Q: How can a binder grip a mostly helical patch where oily side chains sit among charges that prefer water? The target is the bacterial copper chaperone CopZ, and the binder is a nanobody, numbered sequentially along its chain.

Target: MERAEFGVKGMTCDHCVMTVTKALKGVEGVKLAEVSLAEERAKVTFDPTKASLEQLKEAVNQAGYQAL

Starting binder: QVQLVETGGGLVQPGGSLRLSCTASGFTDYNAIMNWVRQAPGKGLEWLSGIFDDDNLAYYADSVKGRFTISRDNAKNTLYLQMNSLQPDDTAVYFCAREDFYGPGGEFVYWGQGTQVTVSS

Co-folded model of the target and the binder:
């Protein structure tokens, strides 16, 4: 298991946080997705044989938010 | 035929409590994200709370955080909203709404008919 942390811009409420969390949890190999509105960050635990940081960030971007 | 049915609405005095229920039937995919949304008279829809099926993570709008609690009973296909410390501005029609797990975020595909909650002294 590997952990990644990256910035997420564009979240304005808990529903936005839930949407980003949904996008991350939808990537195969993700075990845990913790998204913070206050910190504007995502912290993800994932299987590096199934997912990559680039795939995680792309999922956030496709959901309508900006992964940094 | 898919269906969401809300129950438990009614008239309550300020400071009172109600528990809403939403029973789902006809769905073949129960790994859905379930939500509560309300519409006050003459206003738009307001998202209140959502819950994931797989890890019981619950999310709340600031307007209801600390007062409302979302929960689910997967064995009964039922979603709950416990509402405490109700105030007149909580008066609204309350809907449960289902979001497909793999669909676009924030898009509610299925809605219940709504249940009226009225908070008045």
């Amino acid at each position: 298991m590997e952990r990644a942390e990256f910035g997420v811009k564009g979240m304005t409420c808990d529903h936005c946080v839930m949407t980003v969390t949904k996008a991350l949890k939808g990537v195969e190999g993700v075990k845990l997705a913790e998204v913070s509105l206050a910190e504007e960050r995502a912290k993800v635990t994932f299987d590096p044989t199934k997912a990559s940081l680039e795939q995680l960030k792309e999922a956030v971007n496709q959901a309508g938010y900006q992964a940094l | 035929q898919v269906q969401l049915v809300e129950t438990g609405g009614g008239l309550v005095q300020p400071g009172g409590s109600l528990r809403l229920s939403c029973t789902a039937s006809g769905f073949t995919d129960y790994n859905a994200i379930m939500n509560w949304v309300r519409q006050a008279p003459g206003k738009g829809l307001e998202w209140l709370s959502g819950i994931f099926d797989d890890d019981n993570l619950a999310y709340y709008a600031d307007s209801v955080k600390g007062r409302f609690t979302i929960s689910r009973d997967n064995a009964k296909n039922t979603l709950y909203l416990q509402m405490n410390s109700l105030q007149p501005d909580d008066t609204a029609v309350y809907f449960c709404a289902r979001e497909d797990f793999y669909g676009p975020g924030g898009e509610f595909v299925y809605w219940g008919q709504g249940t009226q909650v009225t908070v008045s002294s």

A: It has to accommodate both. CopZ presents nonpolar V17 and M18 between acidic D14 and basic K22 and K25. All structures and outcomes here are computed predictions, unverified by measurement.

Q: Round 1 is F101S in the binder's CDR3. The starting design has no reliable placement on CopZ, so its contacts are unknown. Keep or toss?

A: Toss; predicted binding worsens against the parent, the best design so far. Losing the ring may matter, but there is no trustworthy pose to show why.

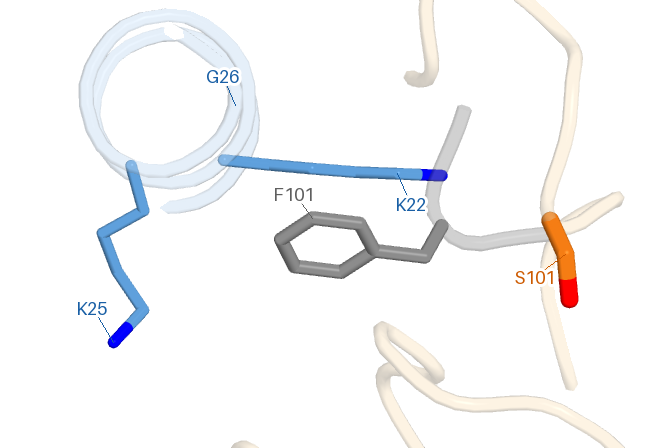
F101S with target K22, K25 and G26; old side chains are gray, new ones orange and target residues blue. Only one of the repeated predictions is pictured each time, with dashes for its possible hydrogen bonds; some don't hold up in repeat predictions, and the text doesn't count them.

Q: Describe how G105P/V109A, also in CDR3, binds compared with the parent.

A: About equally well, by prediction. Its placement is still uncertain, and the parent stays.

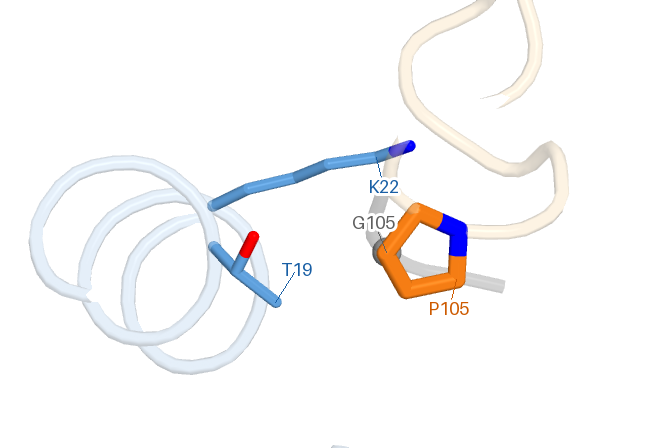
G105P with target T19 and K22.

Q: Assess whether G50F/Y59F/F101K, spanning CDR2 and CDR3, damages binding.

A: It does; predicted binding suffers. With three mutations and no dependable pose, the cause is unclear.

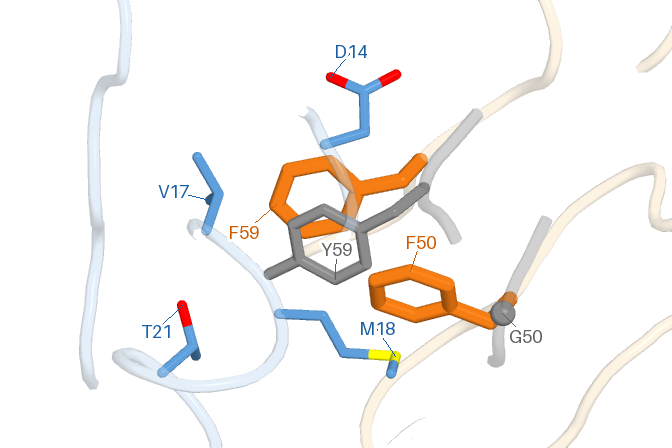
Y59F and G50F with target D14, V17, M18 and T21.

Q: Is N35S, in CDR1, harmful or helpful to the complex?

A: Helpful in the model, and it becomes the parent. The binder now adopts a defined pose, though S35 makes no consistent contact with CopZ, so the effect may be indirect.

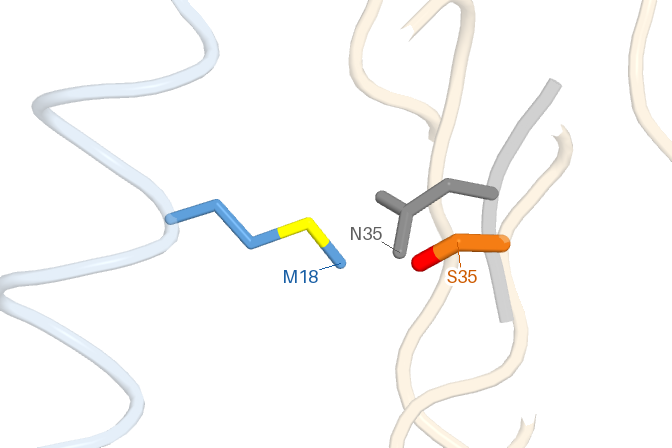
N35S with target M18.

Q: D53W/N56G/L57Q changes three CDR2 residues that lack lasting target contacts. Might it bind more poorly?

A: No; it is expected to bind better, and all three carry forward. Q57 grazes target T21, K25 and A33, while W53 and G56 find no regular partner. Glutamine may suit this polar edge, or glycine may relax the loop, but neither is tested alone.

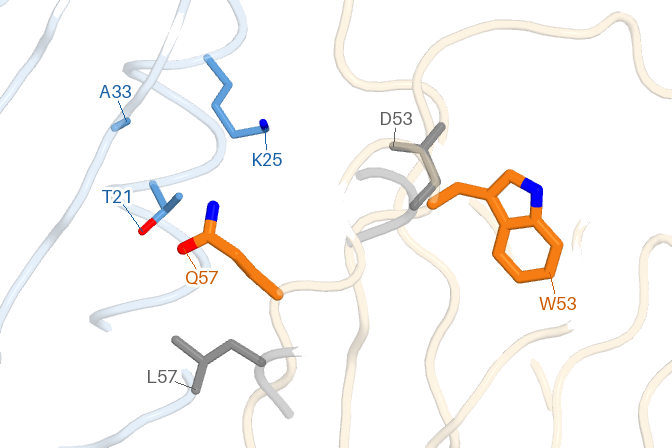
L57Q and D53W with target T21, K25 and A33.

Q: Binder F52 rests against target M18, T21, K22 and K25. If F52L goes in, is the complex more or less stable?

A: Far less stable, as modelled, with no reliable pose. Leucine probably cannot match the ring's broad coverage of the methionine and the lysines' hydrocarbon stems.

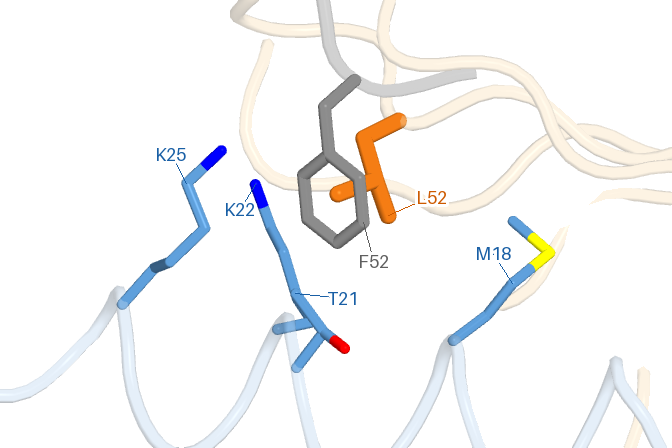
F52L with target M18, T21, K22 and K25.

Q: F52M/D54P/E99Q replaces that ring and two acids: D54 forms a salt bridge with target K25, and E99 with target K22. Keep or toss?

A: Toss; predicted binding worsens greatly, and the placement becomes uncertain. Lost packing, lost charge pairs and proline's rigidity could each contribute.

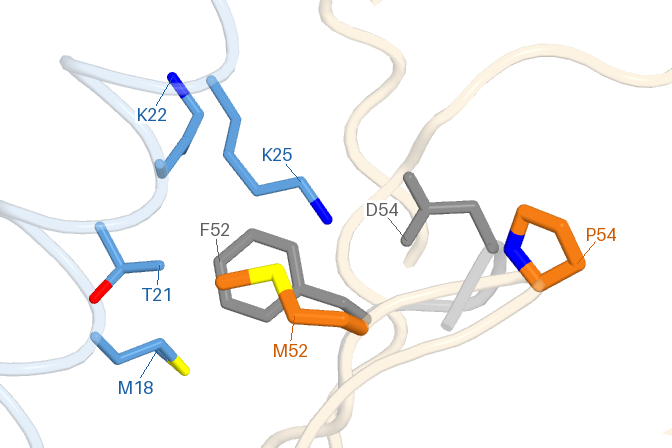
F52M and D54P with target M18, T21, K22 and K25.

Q: Binder F101 lies against target K22 and K25, and binder E107 pairs with K22. Describe how F101W/E107Y binds.

A: More weakly than the parent, by prediction. W101 retains packing only with K25, and Y107 has no persistent contact. A looser hold on K22 is a plausible cause, through either mutation.

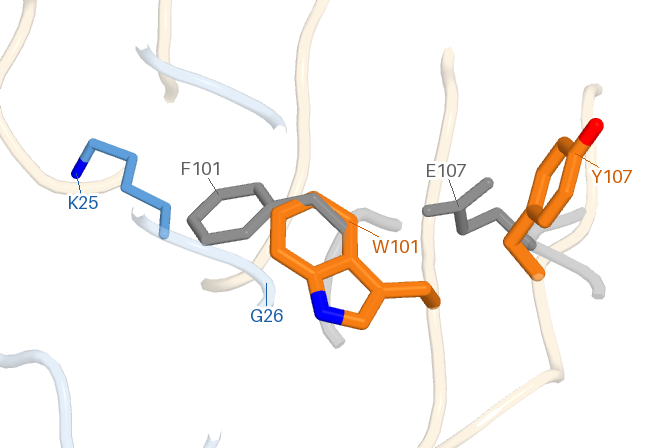
F101W/E107Y with target K25 and G26, the old binder overlaid on the new pose.

Q: Assess whether F52L/A58K damages binding. F52 covers the target helix, while A58, also in CDR2, has no regular contact.

A: It does; computed binding suffers badly. L52 meets target T21 and K25 but gives up M18 and K22, and K58 finds no partner. The lost ring could be explanation enough, given round 6.

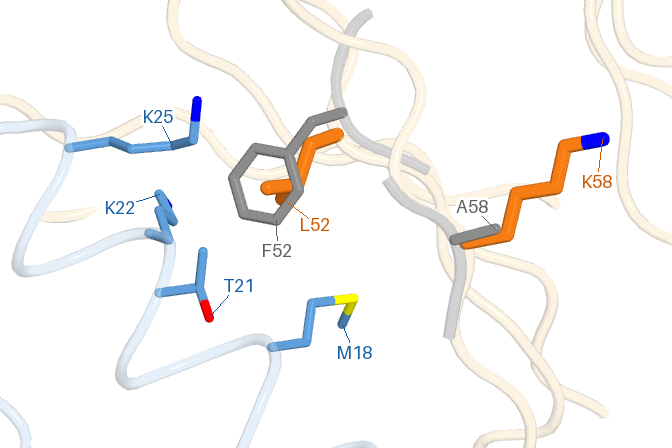
F52L/A58K with target M18, T21, K22 and K25.

Q: Y59, in CDR2, sits against target D14, V17 and M18. Is Y59I harmful or helpful?

A: Harmful, the model suggests. I59 contacts V17, M18 and T21, but target D14 loses its backbone hydrogen bond from binder Y60 and its salt bridge with binder K65. Binder A61 now touches D14, and binder D62 brings a like charge close to it. Target K25 gains a hydrogen bond from Q57 but loses its bridge with D54. The tyrosine seems to position the binder for polar contacts beyond its own.

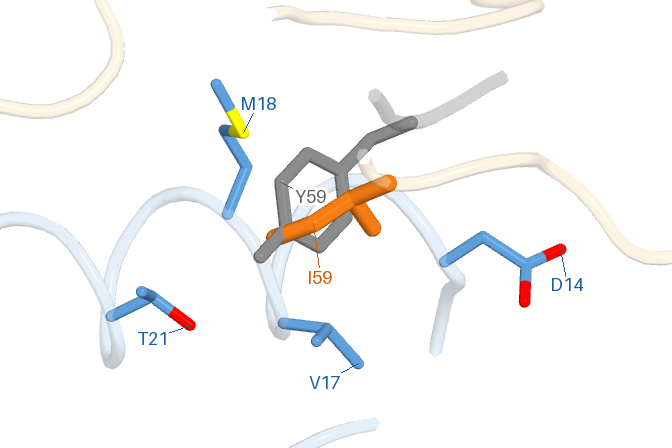
Y59I with target D14, V17, M18 and T21.

Q: Might Y59L, replacing the same ring, bind more poorly?

A: Yes, much poorer binding is expected, and no clear pose emerges. Hydrophobicity alone appears insufficient here, though the contacts don't explain why leucine fares worse than isoleucine.

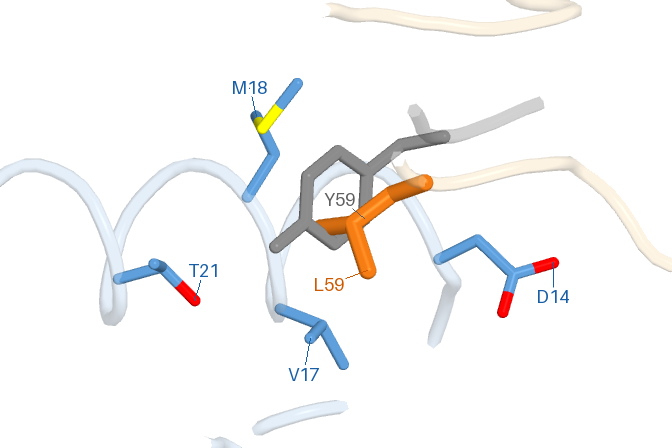
Y59L with target D14, V17, M18 and T21.

Q: If D54W replaces the CDR2 aspartate paired with target K25, is the complex more or less stable?

A: Much less stable, by prediction, and its arrangement is unresolved. Tryptophan cannot balance lysine's charge, and its bulk may also interfere.

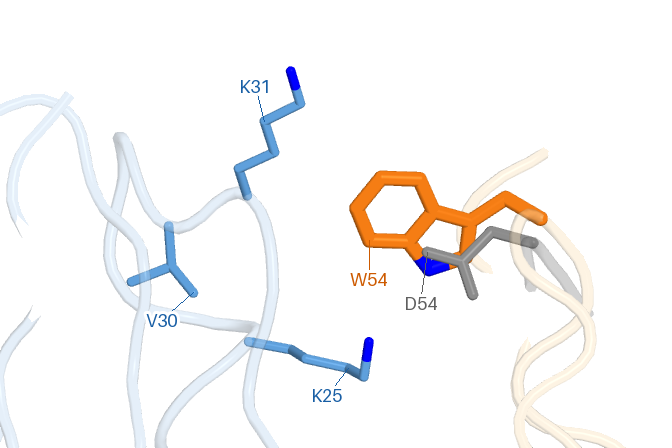
D54W with target K25, V30 and K31.

Q: F52L/Y102R changes the ring over the helix and a CDR3 tyrosine that brushes target K25. Keep or toss?

A: Toss; modelled binding drops sharply. L52 only skims target M18, T21, K22 and K25, and R102 makes no lasting contact. Again, thinner packing at 52 is the likely problem.

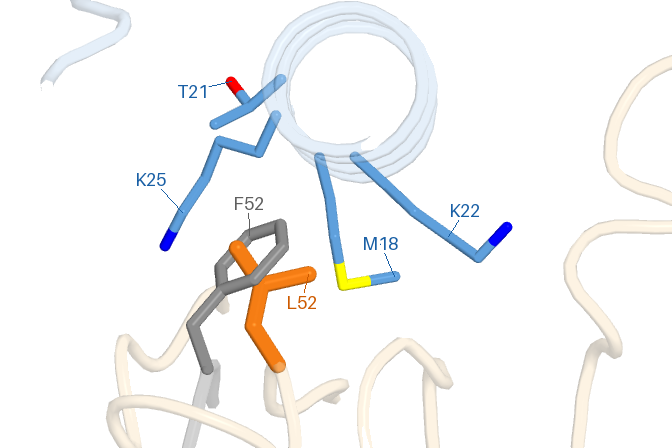
F52L with target M18, T21, K22 and K25.

Q: Describe how S35I/D54W/D55Y binds. S35 has no regular partner, while both aspartates form salt bridges with target K25.

A: Far more weakly than the parent, as computed, with no dependable placement. Removing both acids plausibly costs the grip on K25, although I35 may contribute.

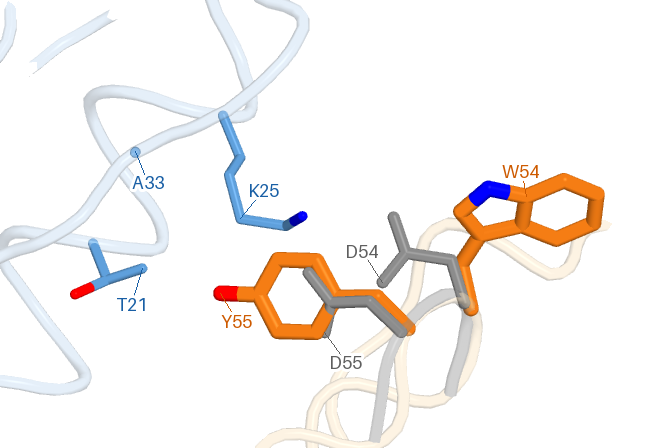
D55Y and D54W with target T21, K25 and A33, the variant overlaid on the earlier design's pose.

Q: Assess whether D54Y/F101Y damages binding. D54 pairs with target K25, and F101 leans on K22 and K25.

A: It does; predicted binding suffers severely. Y54 has no sustained contact, and Y101 only grazes K22, K25 and G26. Binder Q57 gains a hydrogen bond to K25, but framework W47 loses its packing with target M18. The missing acid fits the D54W result, though F101Y's share is unknown.

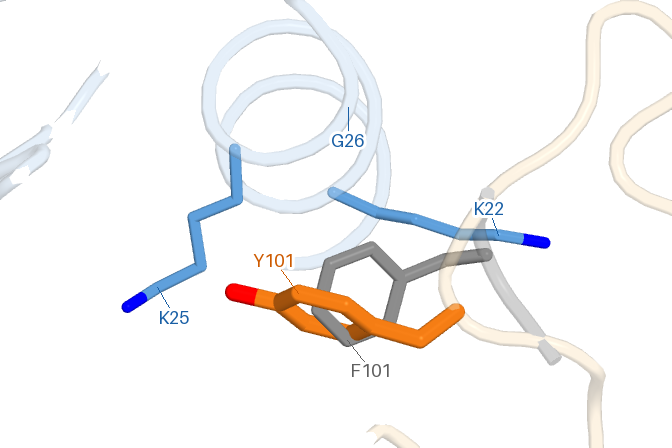
F101Y with target K22, K25 and G26.

Q: S35N/G106D restores the original CDR1 asparagine and adds an acid to CDR3. Neither old residue consistently touches CopZ. Harmful or helpful?

A: Helpful, by prediction, and it becomes the parent. N35 lightly touches target M18, while D106 has no steady partner. Extra negative charge might suit the target's lysines, but the contacts don't explain the gain.

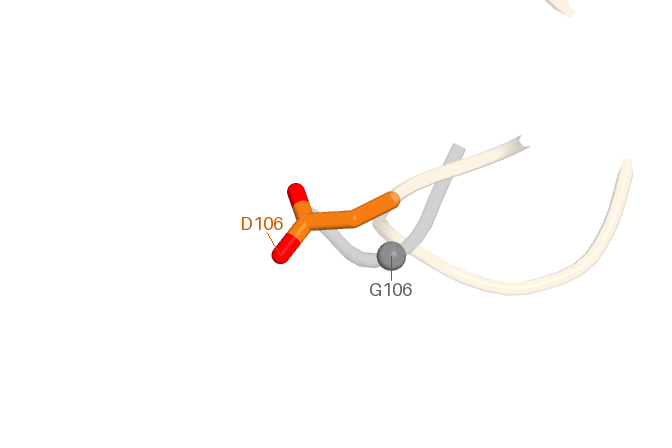
G106D, with no target residue close enough to be drawn.

Q: Which design is best overall?

A: That one, carrying D53W/N56G/L57Q/G106D relative to the start. Its predicted binding is far better than the starting design's, with moderate confidence in the interface.

Final binder: QVQLVETGGGLVQPGGSLRLSCTASGFTDYNAIMNWVRQAPGKGLEWLSGIFWDDGQAYYADSVKGRFTISRDNAKNTLYLQMNSLQPDDTAVYFCAREDFYGPGDEFVYWGQGTQVTVSS

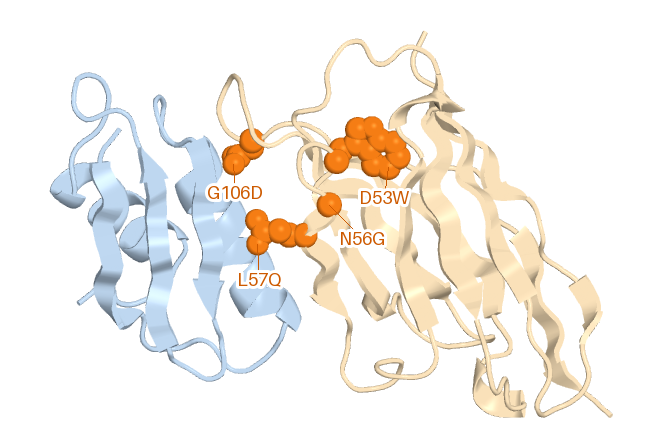
The final complex, with the target pale blue, the binder pale orange and side chains that differ from the start as orange spheres.

Q: What does CopZ want from a binder?

A: The predictions favor aromatic rings across its helix, with complementary charges around them. Binder F52 covers target M18, T21, K22 and K25; Y59 covers D14, V17 and M18; and F101 lies along K22 and K25. Binder I33 and W47 add packing around M18, and Y102 meets target G26.

Among the polar contacts, binder D54 and D55 pair with target K25, and E99 with K22. Target D14 is held by binder K65 and the Y60 backbone, while binder Q57 hydrogen-bonds to the backbone of target A33.

The predictions disfavor aliphatic replacements at 52 or 59 and trading the acid at 54 for a bulky ring. They also favor keeping F101, although most evidence there comes from combined mutations. The modelled gains come from changing peripheral positions while leaving those rings and charge pairs in place.